Editing a minibinder against a putative tick lipocalin

The target is a putative lipocalin from Rhipicephalinae.

Target sequence: MISVALFLCVLTVVKAGPRAPTTDYAEDSHFYAEQNLSVLIAIEEPLFVKQRNYKTNTTLTCLSATKIGDLGNNQYNYTLKARSGTINISYPVTMTANKTGNHTTYNAVIYKEDPDEPEMNHKIVTMNDNHTCFVLVRAKENSTHECFIVVTASSAKQDIPRRCQQVYDFYCPGNSTVLYNENCTA

Starting minibinder: MLIKPIDANMDKKDREDLVKLMKQLAKFMGKKDRKKLLKLAKKLENKEKFNDKDFKLLDKAMKYIKFF

Backbone model:
């Protein structure tokens, strides 16, 4: 029923986690300061997806996002890049800033994960103090948290900073798929 | 999406990896398009040139790539 890993996560949560029974970490006002989208958008270097806890229909590595420009009206152009083996793939996308729940500052981005799908909301769950890592959750209707960790390109070869790793381990269930390796370029 | 030139001089590894990608994408296409894409993957394996119709089918398939 309850695994040893679940017990360890529960112990960690009690010492550091949310204080309200119904409060989702991504919507807990205690952590709003860790969820400010402006910090993420200010980054000009490429951002790599280090890992995620969900699978996709295609096997991709070296998934990255690079800001191309500010369109105004809380919209930003990004280029997504990835590899399928040696095949380089890119996809330009517009990301729109959004507020969820009771957030008074922007905490989320809306974008199409692929060209033919509806836009999906992505909420910042946490970031580290150095602003080199961010945990995001796909805002789907179900209760399963589908998350990914992005890191700055300049820090991508280093281990995931503790803050992002700890919150990811608590908030994002299941095994992770690592998408980044030392040969990745943006 | 930018794809390297597809011709007889295409690097062997690039050809193999593109074939693999096409086979993955075929799984998410309708039955008629799946059959056409798998035939196109064989054409690629055999180092046959792609015509305009072949490139349009490949472009259609590439829209099934899921980044997130």
């Amino acid at each position: 029923m309850i695994s040893v890993a679940l017990f360890l996560c529960v112990l960690t949560v009690v010492k550091a986690g949310p204080r309200a029974p119904t409060t989702d970490y991504a919507e807990d006002s205690h952590f709003y300061a860790e969820q400010n989208l402006s910090v993420l958008i200010a980054i000009e270097e490429p951002l790599f997806v280090k890992q995620r806890n969900y699978k996709t229909n295609t096997t991709l590595t070296c998934l990255s996002a690079t800001k191309i420009g500010d369109l105004g009206n809380n919209q930003y152009n990004y280029t997504l890049k990835a590899r399928s083996g040696t095949i380089n793939i890119s996809y330009p996308v517009t990301m729109t800033a959004n507020k969820t729940g009771n957030h008074t500052t922007y905490n989320a981005v809306i974008y199409k994960e692929d060209p033919d799908e509806p836009e999906m909301n992505h909420k910042i769950v946490t970031m580290n103090d150095n602003h080199t890592c961010f945990v995001l959750v796909r805002a789907k209707e179900n209760s399963t948290h589908e998350c990914f960790i992005v890191v700055t390109a300049s820090s991508a070869k280093q281990d995931i900073p503790r803050r992002c790793q700890q919150v990811y381990d608590f908030y994002c269930p299941g095994n992770s798929t690592v998408l980044y390796n030392e040969n990745c370029t943006a | 999406m930018l794809i390297k030139p597809i011709d007889a001089n295409m690097d062997k590894k690039d050809r193999e990896d593109l074939v693999k990608l096409m086979k993955q994408l075929a799984k998410f296409m309708g039955k008629k398009d799946r059959k056409k894409l798998l035939k196109l993957a064989k054409k690629l394996e055999n180092k046959e040139k792609f015509n305009d119709k072949d490139f349009k089918l490949l472009d259609k398939a590439m829209k099934y790539i899921k980044f997130f």

All structures and outcomes here are computed from models of the binding interface, not measured.

The first candidate, K63R/Y64L, is expected to enhance affinity. In the binder's third helix, K63 only rests against target D116, whereas arginine forms a salt bridge with it and also reaches P115. Binder Y64 grazes target T58, while L64 hydrogen-bonds through its backbone to target N57. Either edit could be responsible, and both enter the template, the best design so far, on which each new candidate is built and judged.

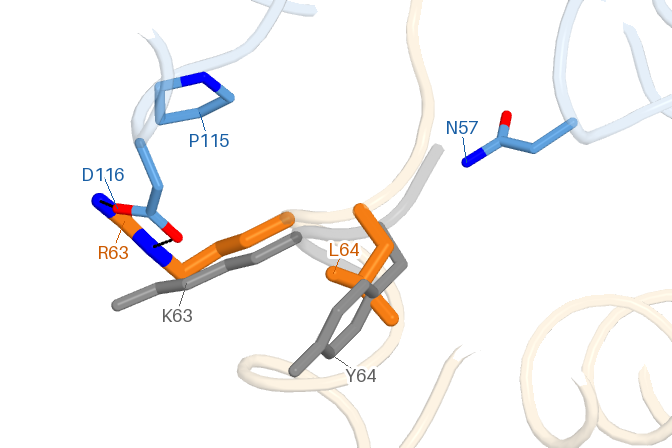
K63R/Y64L near target N57, P115 and D116, with old side chains gray, new ones orange and target residues blue. Here and below, any dashes link polar atoms that lie close in one sampled model; a bond that most other predictions lack is treated as absent in the text.

With L21Y/F28L, predicted affinity falls sharply. In the template's first helix, L21 lies against target S84 and F28 against target N57. The candidate cannot be placed reliably, so its contacts are unknown. Tyrosine may be too bulky at 21, or leucine may poorly replace the ring at 28. The template stands.

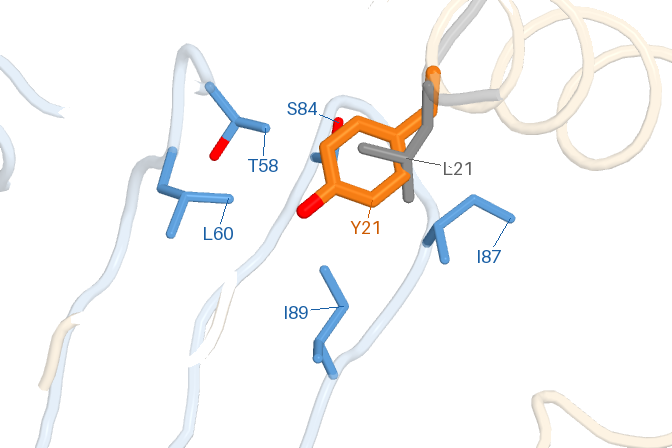
L21Y overlaid on the template's pose, near target T58, S84 and I87.

L21M/F68L is far less likely to bind, by the model, and is discarded. F68, the binder's last residue, sits among target V49, L63, L80, Y111 and F148, a largely hydrophobic pocket. No dependable complex emerges for the candidate. Leucine might underfill the pocket, although flexible methionine at binder position 21 could also contribute.

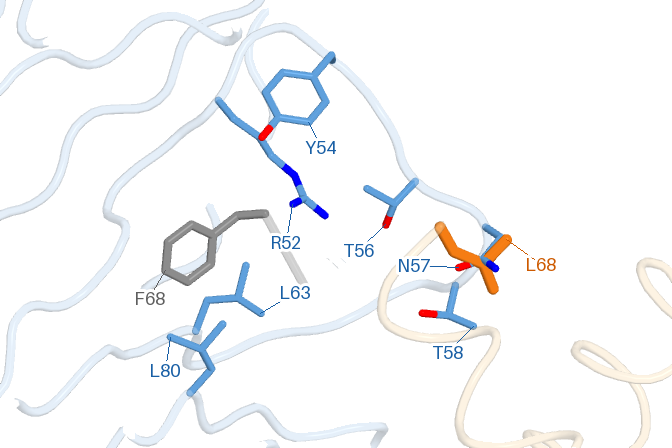
F68L overlaid on the template's pose, near target R52, L63 and L80.

I3V/D17S/R63A gives a predicted loss. Binder V3 gains a backbone hydrogen bond with target N88, and S17 retains the hydrogen bonds that D17 makes to target T86. However, A63 gives up the salt bridge to target D116, and binder K66 loses its bridge to D114. The lost charge pairs plausibly outweigh the gains, and the template is unchanged.

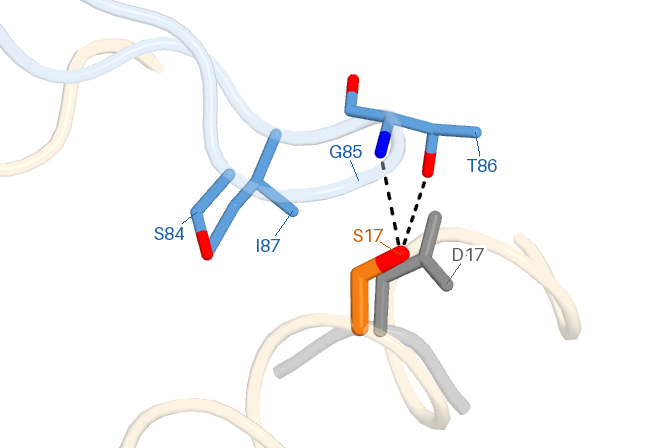
D17S beside target S84, G85, T86 and I87.

M1R/K4Q/D17E is computed to be strongly unfavorable. Binder R1 and Q4 add hydrogen bonds to the target backbone at S90 and T86. But E17, in the first helix, loses aspartate's bonds to target T86, perhaps because the extra methylene overshoots this loop. The binder's tail also loses the K66 bridge to target D114 and the F67 backbone bond to E113. None of these edits is kept.

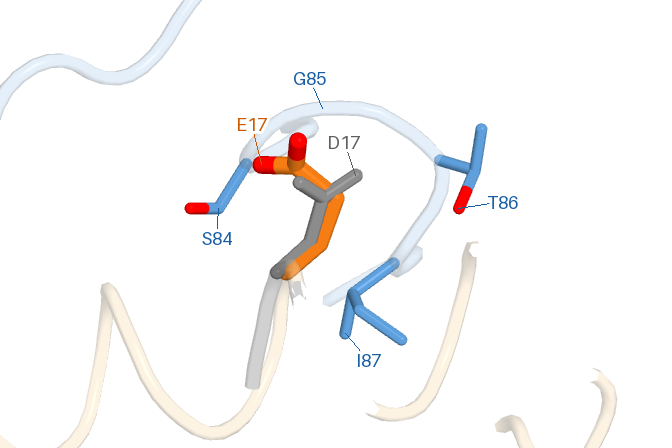
D17E beside target G85, T86 and I87.

F28Y/K66R/F68H is expected to reduce affinity greatly and is set aside. In the template, K66 forms salt bridges with target E113 and D114. Arginine keeps that charge and tyrosine keeps the ring at 28, so suspicion falls mostly on polar histidine replacing F68 in its hydrophobic pocket. The modelled complex is too uncertain to confirm this.

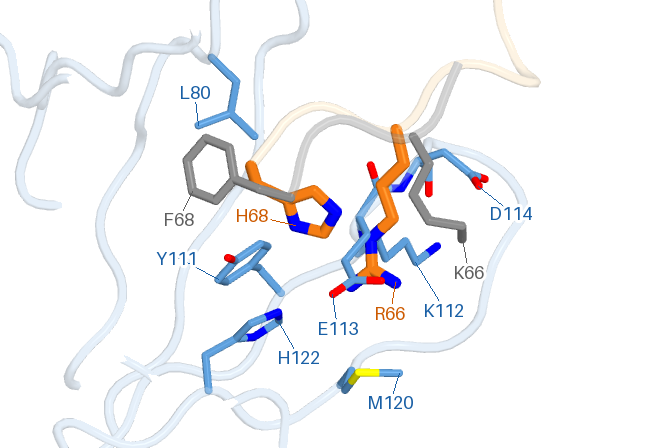
K66R/F68H overlaid on the template's pose, near target L80, Y111, E113 and D114.

K4E/R63E/F68P brings a large predicted loss, with no trustworthy placement. Binder K4 has little contact to lose. Glutamate at 63, though, would face the like charge of target D116, and proline at 68 removes the aromatic ring while constraining the backbone. Either could be costly, and the template stays.

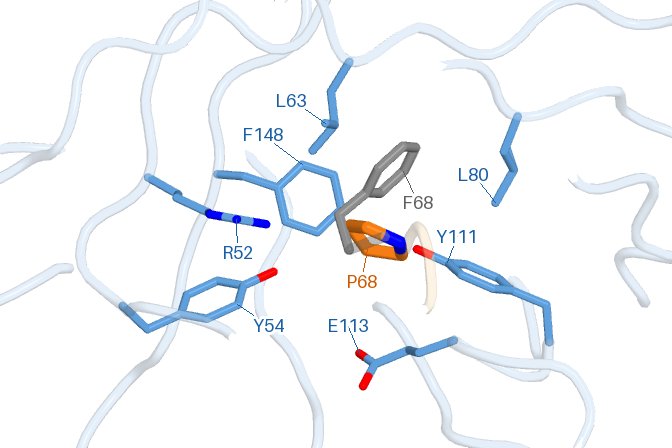
F68P overlaid on the template's pose, near target L63, L80, Y111 and F148.

For D17L/F68W, predicted affinity falls steeply, and neither edit is kept. Leucine's side chain cannot reproduce the hydrogen bonds from binder D17 to target T86, and tryptophan may be too large for the F68 pocket. Without a reliable structure, both explanations remain conjecture.

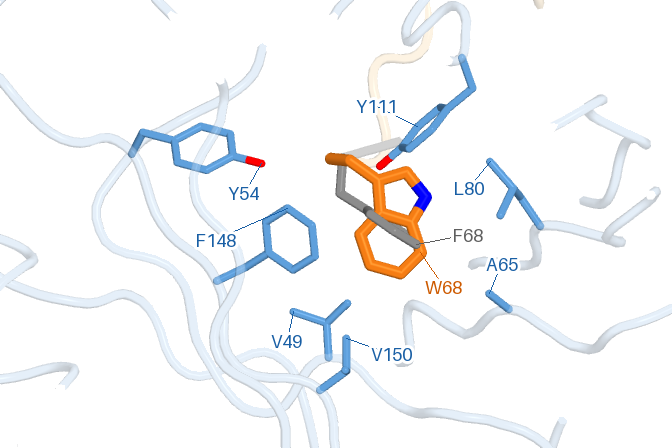
F68W among target V49, A65, L80, Y111 and F148.

By the model, I3F/L64H/K66A is much less likely to bind. Binder F3 finds no lasting contact, and H64 loses the backbone bond to target N57. A66 still touches target T56 and bonds to D114 through its backbone, but cannot form lysine's salt bridges to E113 and D114. That acidic loop probably favors a positive partner. The template is retained.

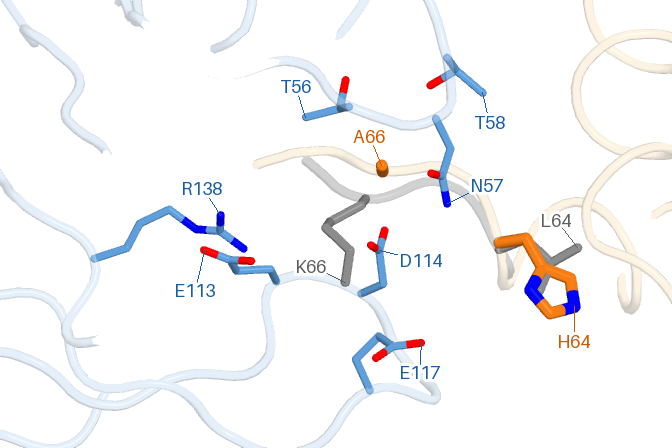
L64H/K66A near target T56, N57, E113 and D114.

K13M/L25G/M62Q is computed to be highly unfavorable and is dropped. In the template, K13, L25 and M62 touch target T86, T58 and I89, respectively. The candidate's position is unresolved, but glycine could destabilize the first helix, and glutamine would put a polar group against the target's hydrophobic I89.

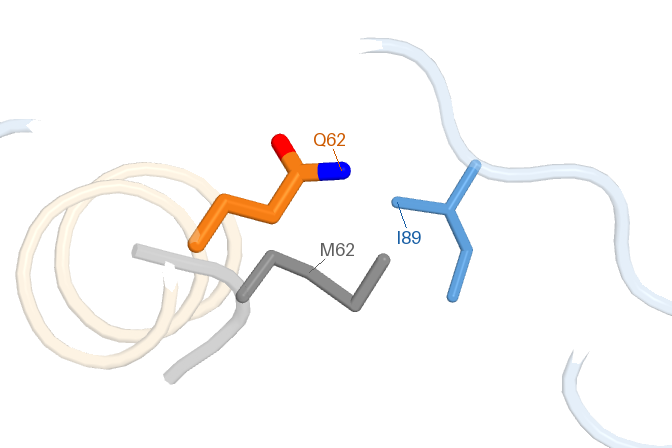
M62Q overlaid on the template's pose, beside target I89.

I3A/D14S/L25F is expected to reduce affinity substantially, and it yields no credible complex. Serine may fall short of the hydrogen bond that binder D14 makes to target T86, while phenylalanine may crowd target T58 where L25 fits. These edits are left behind.

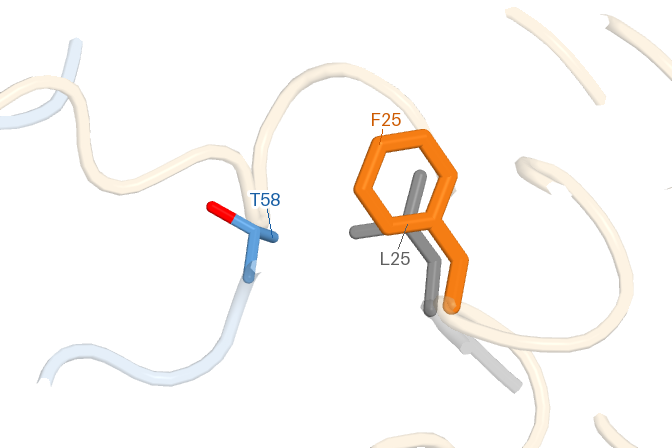
L25F beside target T58.

M1F/I3T/I65T produces a large predicted loss and is not adopted. Binder F1 keeps contact with target Y91 and adds a backbone bond to S90, and T3 settles against target N88. In the tail, however, I65 nestles against target L60 and I89, whereas the smaller, polar threonine only skims that region. Binder R63 also loses its bridge to D116, suggesting that N-terminal gains cannot offset a loosened C-terminal end.

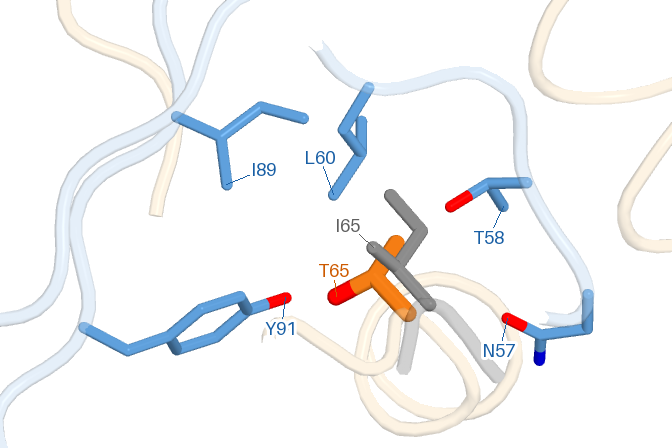
I65T near target L60, I89 and Y91.

With L2H/K4E/F28Y, predicted affinity rises. Binder L2 has no stable contact, but H2 pairs backbone to backbone with S90 on a target strand, and binder I3 now meets target I87. E4 only brushes target N88, and Y28 rests on target N57 as F28 does. The strand pairing may explain the gain, though no edit is isolated. All three join the template. K4E and F28Y also occur in losing candidates, which points to their companion edits as the likelier problem there.

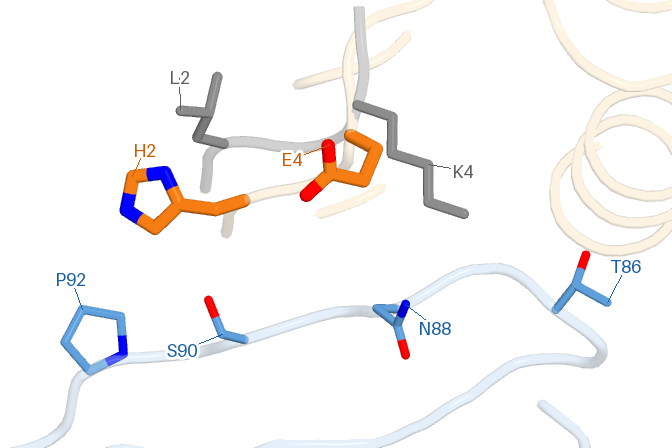
L2H/K4E near target T86, N88, S90 and P92.

M62A/L64I/F67G makes binding far less likely, by the model. In the template, F67 lies against target L80, K81, A82, I89 and Y91, while its backbone bonds to R52 and E113. Glycine removes the ring and probably slackens the tail, and alanine at 62 may no longer reach target I89. The candidate cannot be positioned with certainty, and the template holds.

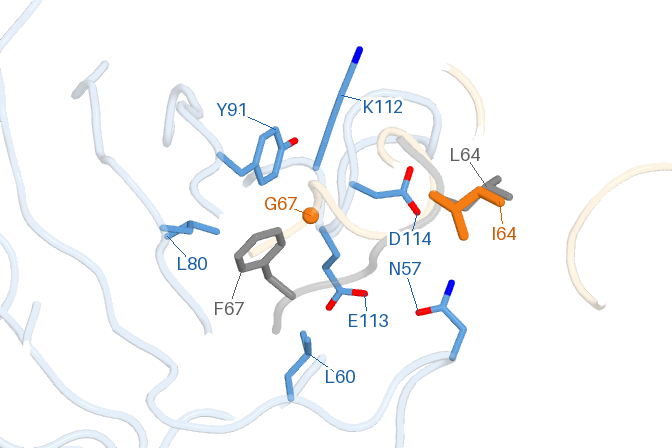
L64I/F67G overlaid on the template's pose, near target N57, L80, Y91 and E113.

M1V/P5G/E45K gives a large predicted gain and becomes the template. Binder V1 touches target Y91 and P115 just as methionine does, and neither position 5 nor position 45, in the second helix, has a steady contact before or after. The edited residues' contacts therefore do not explain the result. Elsewhere, binder E4 gains a backbone bond with target N88, and F68 reaches target A65. Replacing rigid proline with glycine may let the N-terminus follow the target strand more closely.

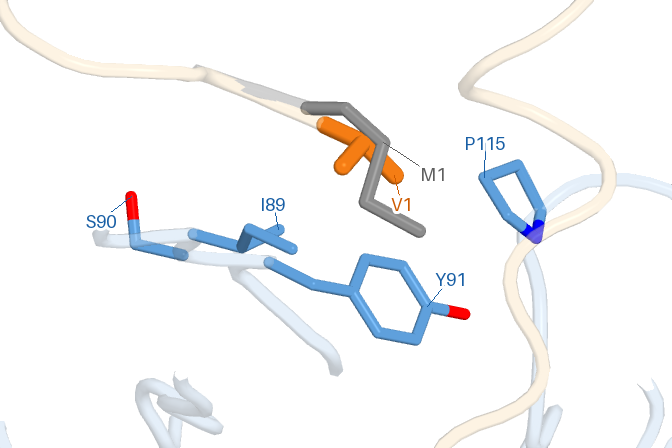
M1V near target I89, S90, Y91 and P115.

This candidate is the best overall, with predicted affinity far above the start and a confidently modelled interface. It carries M1V/L2H/K4E/P5G/F28Y/E45K/K63R/Y64L.

Final sequence: VHIEGIDANMDKKDREDLVKLMKQLAKYMGKKDRKKLLKLAKKLKNKEKFNDKDFKLLDKAMRLIKFF

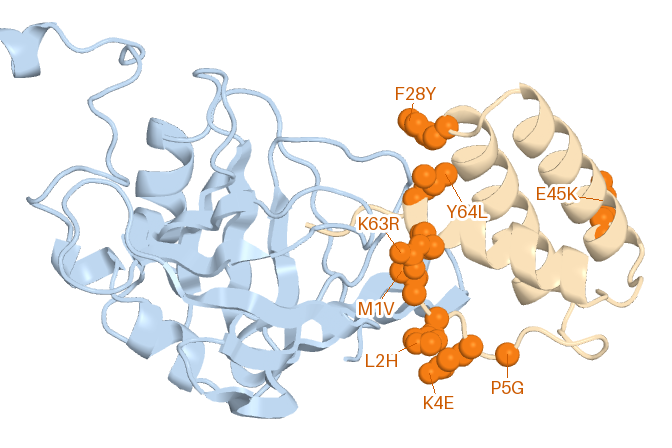
The final complex, with the target pale blue, the binder pale orange and side chains that differ from the start as orange spheres.

Because every candidate combines edits, preferences at single positions are inferences. The predictions favor a hydrophobic binder tail, with I65 against target I89, F67 against L80, I89 and Y91, and F68 in the pocket lined by V49, L63 and F148. They also favor positive side chains at binder positions 63 and 66, facing the target's acidic loop from E113 to E117.

Along the binder's first helix, the favored pattern is aspartate at 14 and 17 to hydrogen-bond with target T86, leucine at 21 and 25 near target T58, and an aromatic ring at 28 against N57. The N-terminus appears to need backbone pairing with target N88 and S90, possibly helped by glycine at 5. The predictions argue against replacing either terminal phenylalanine, removing the charges at 63 and 66, making 62 or 65 polar, or putting a longer or nonpolar side chain at 17.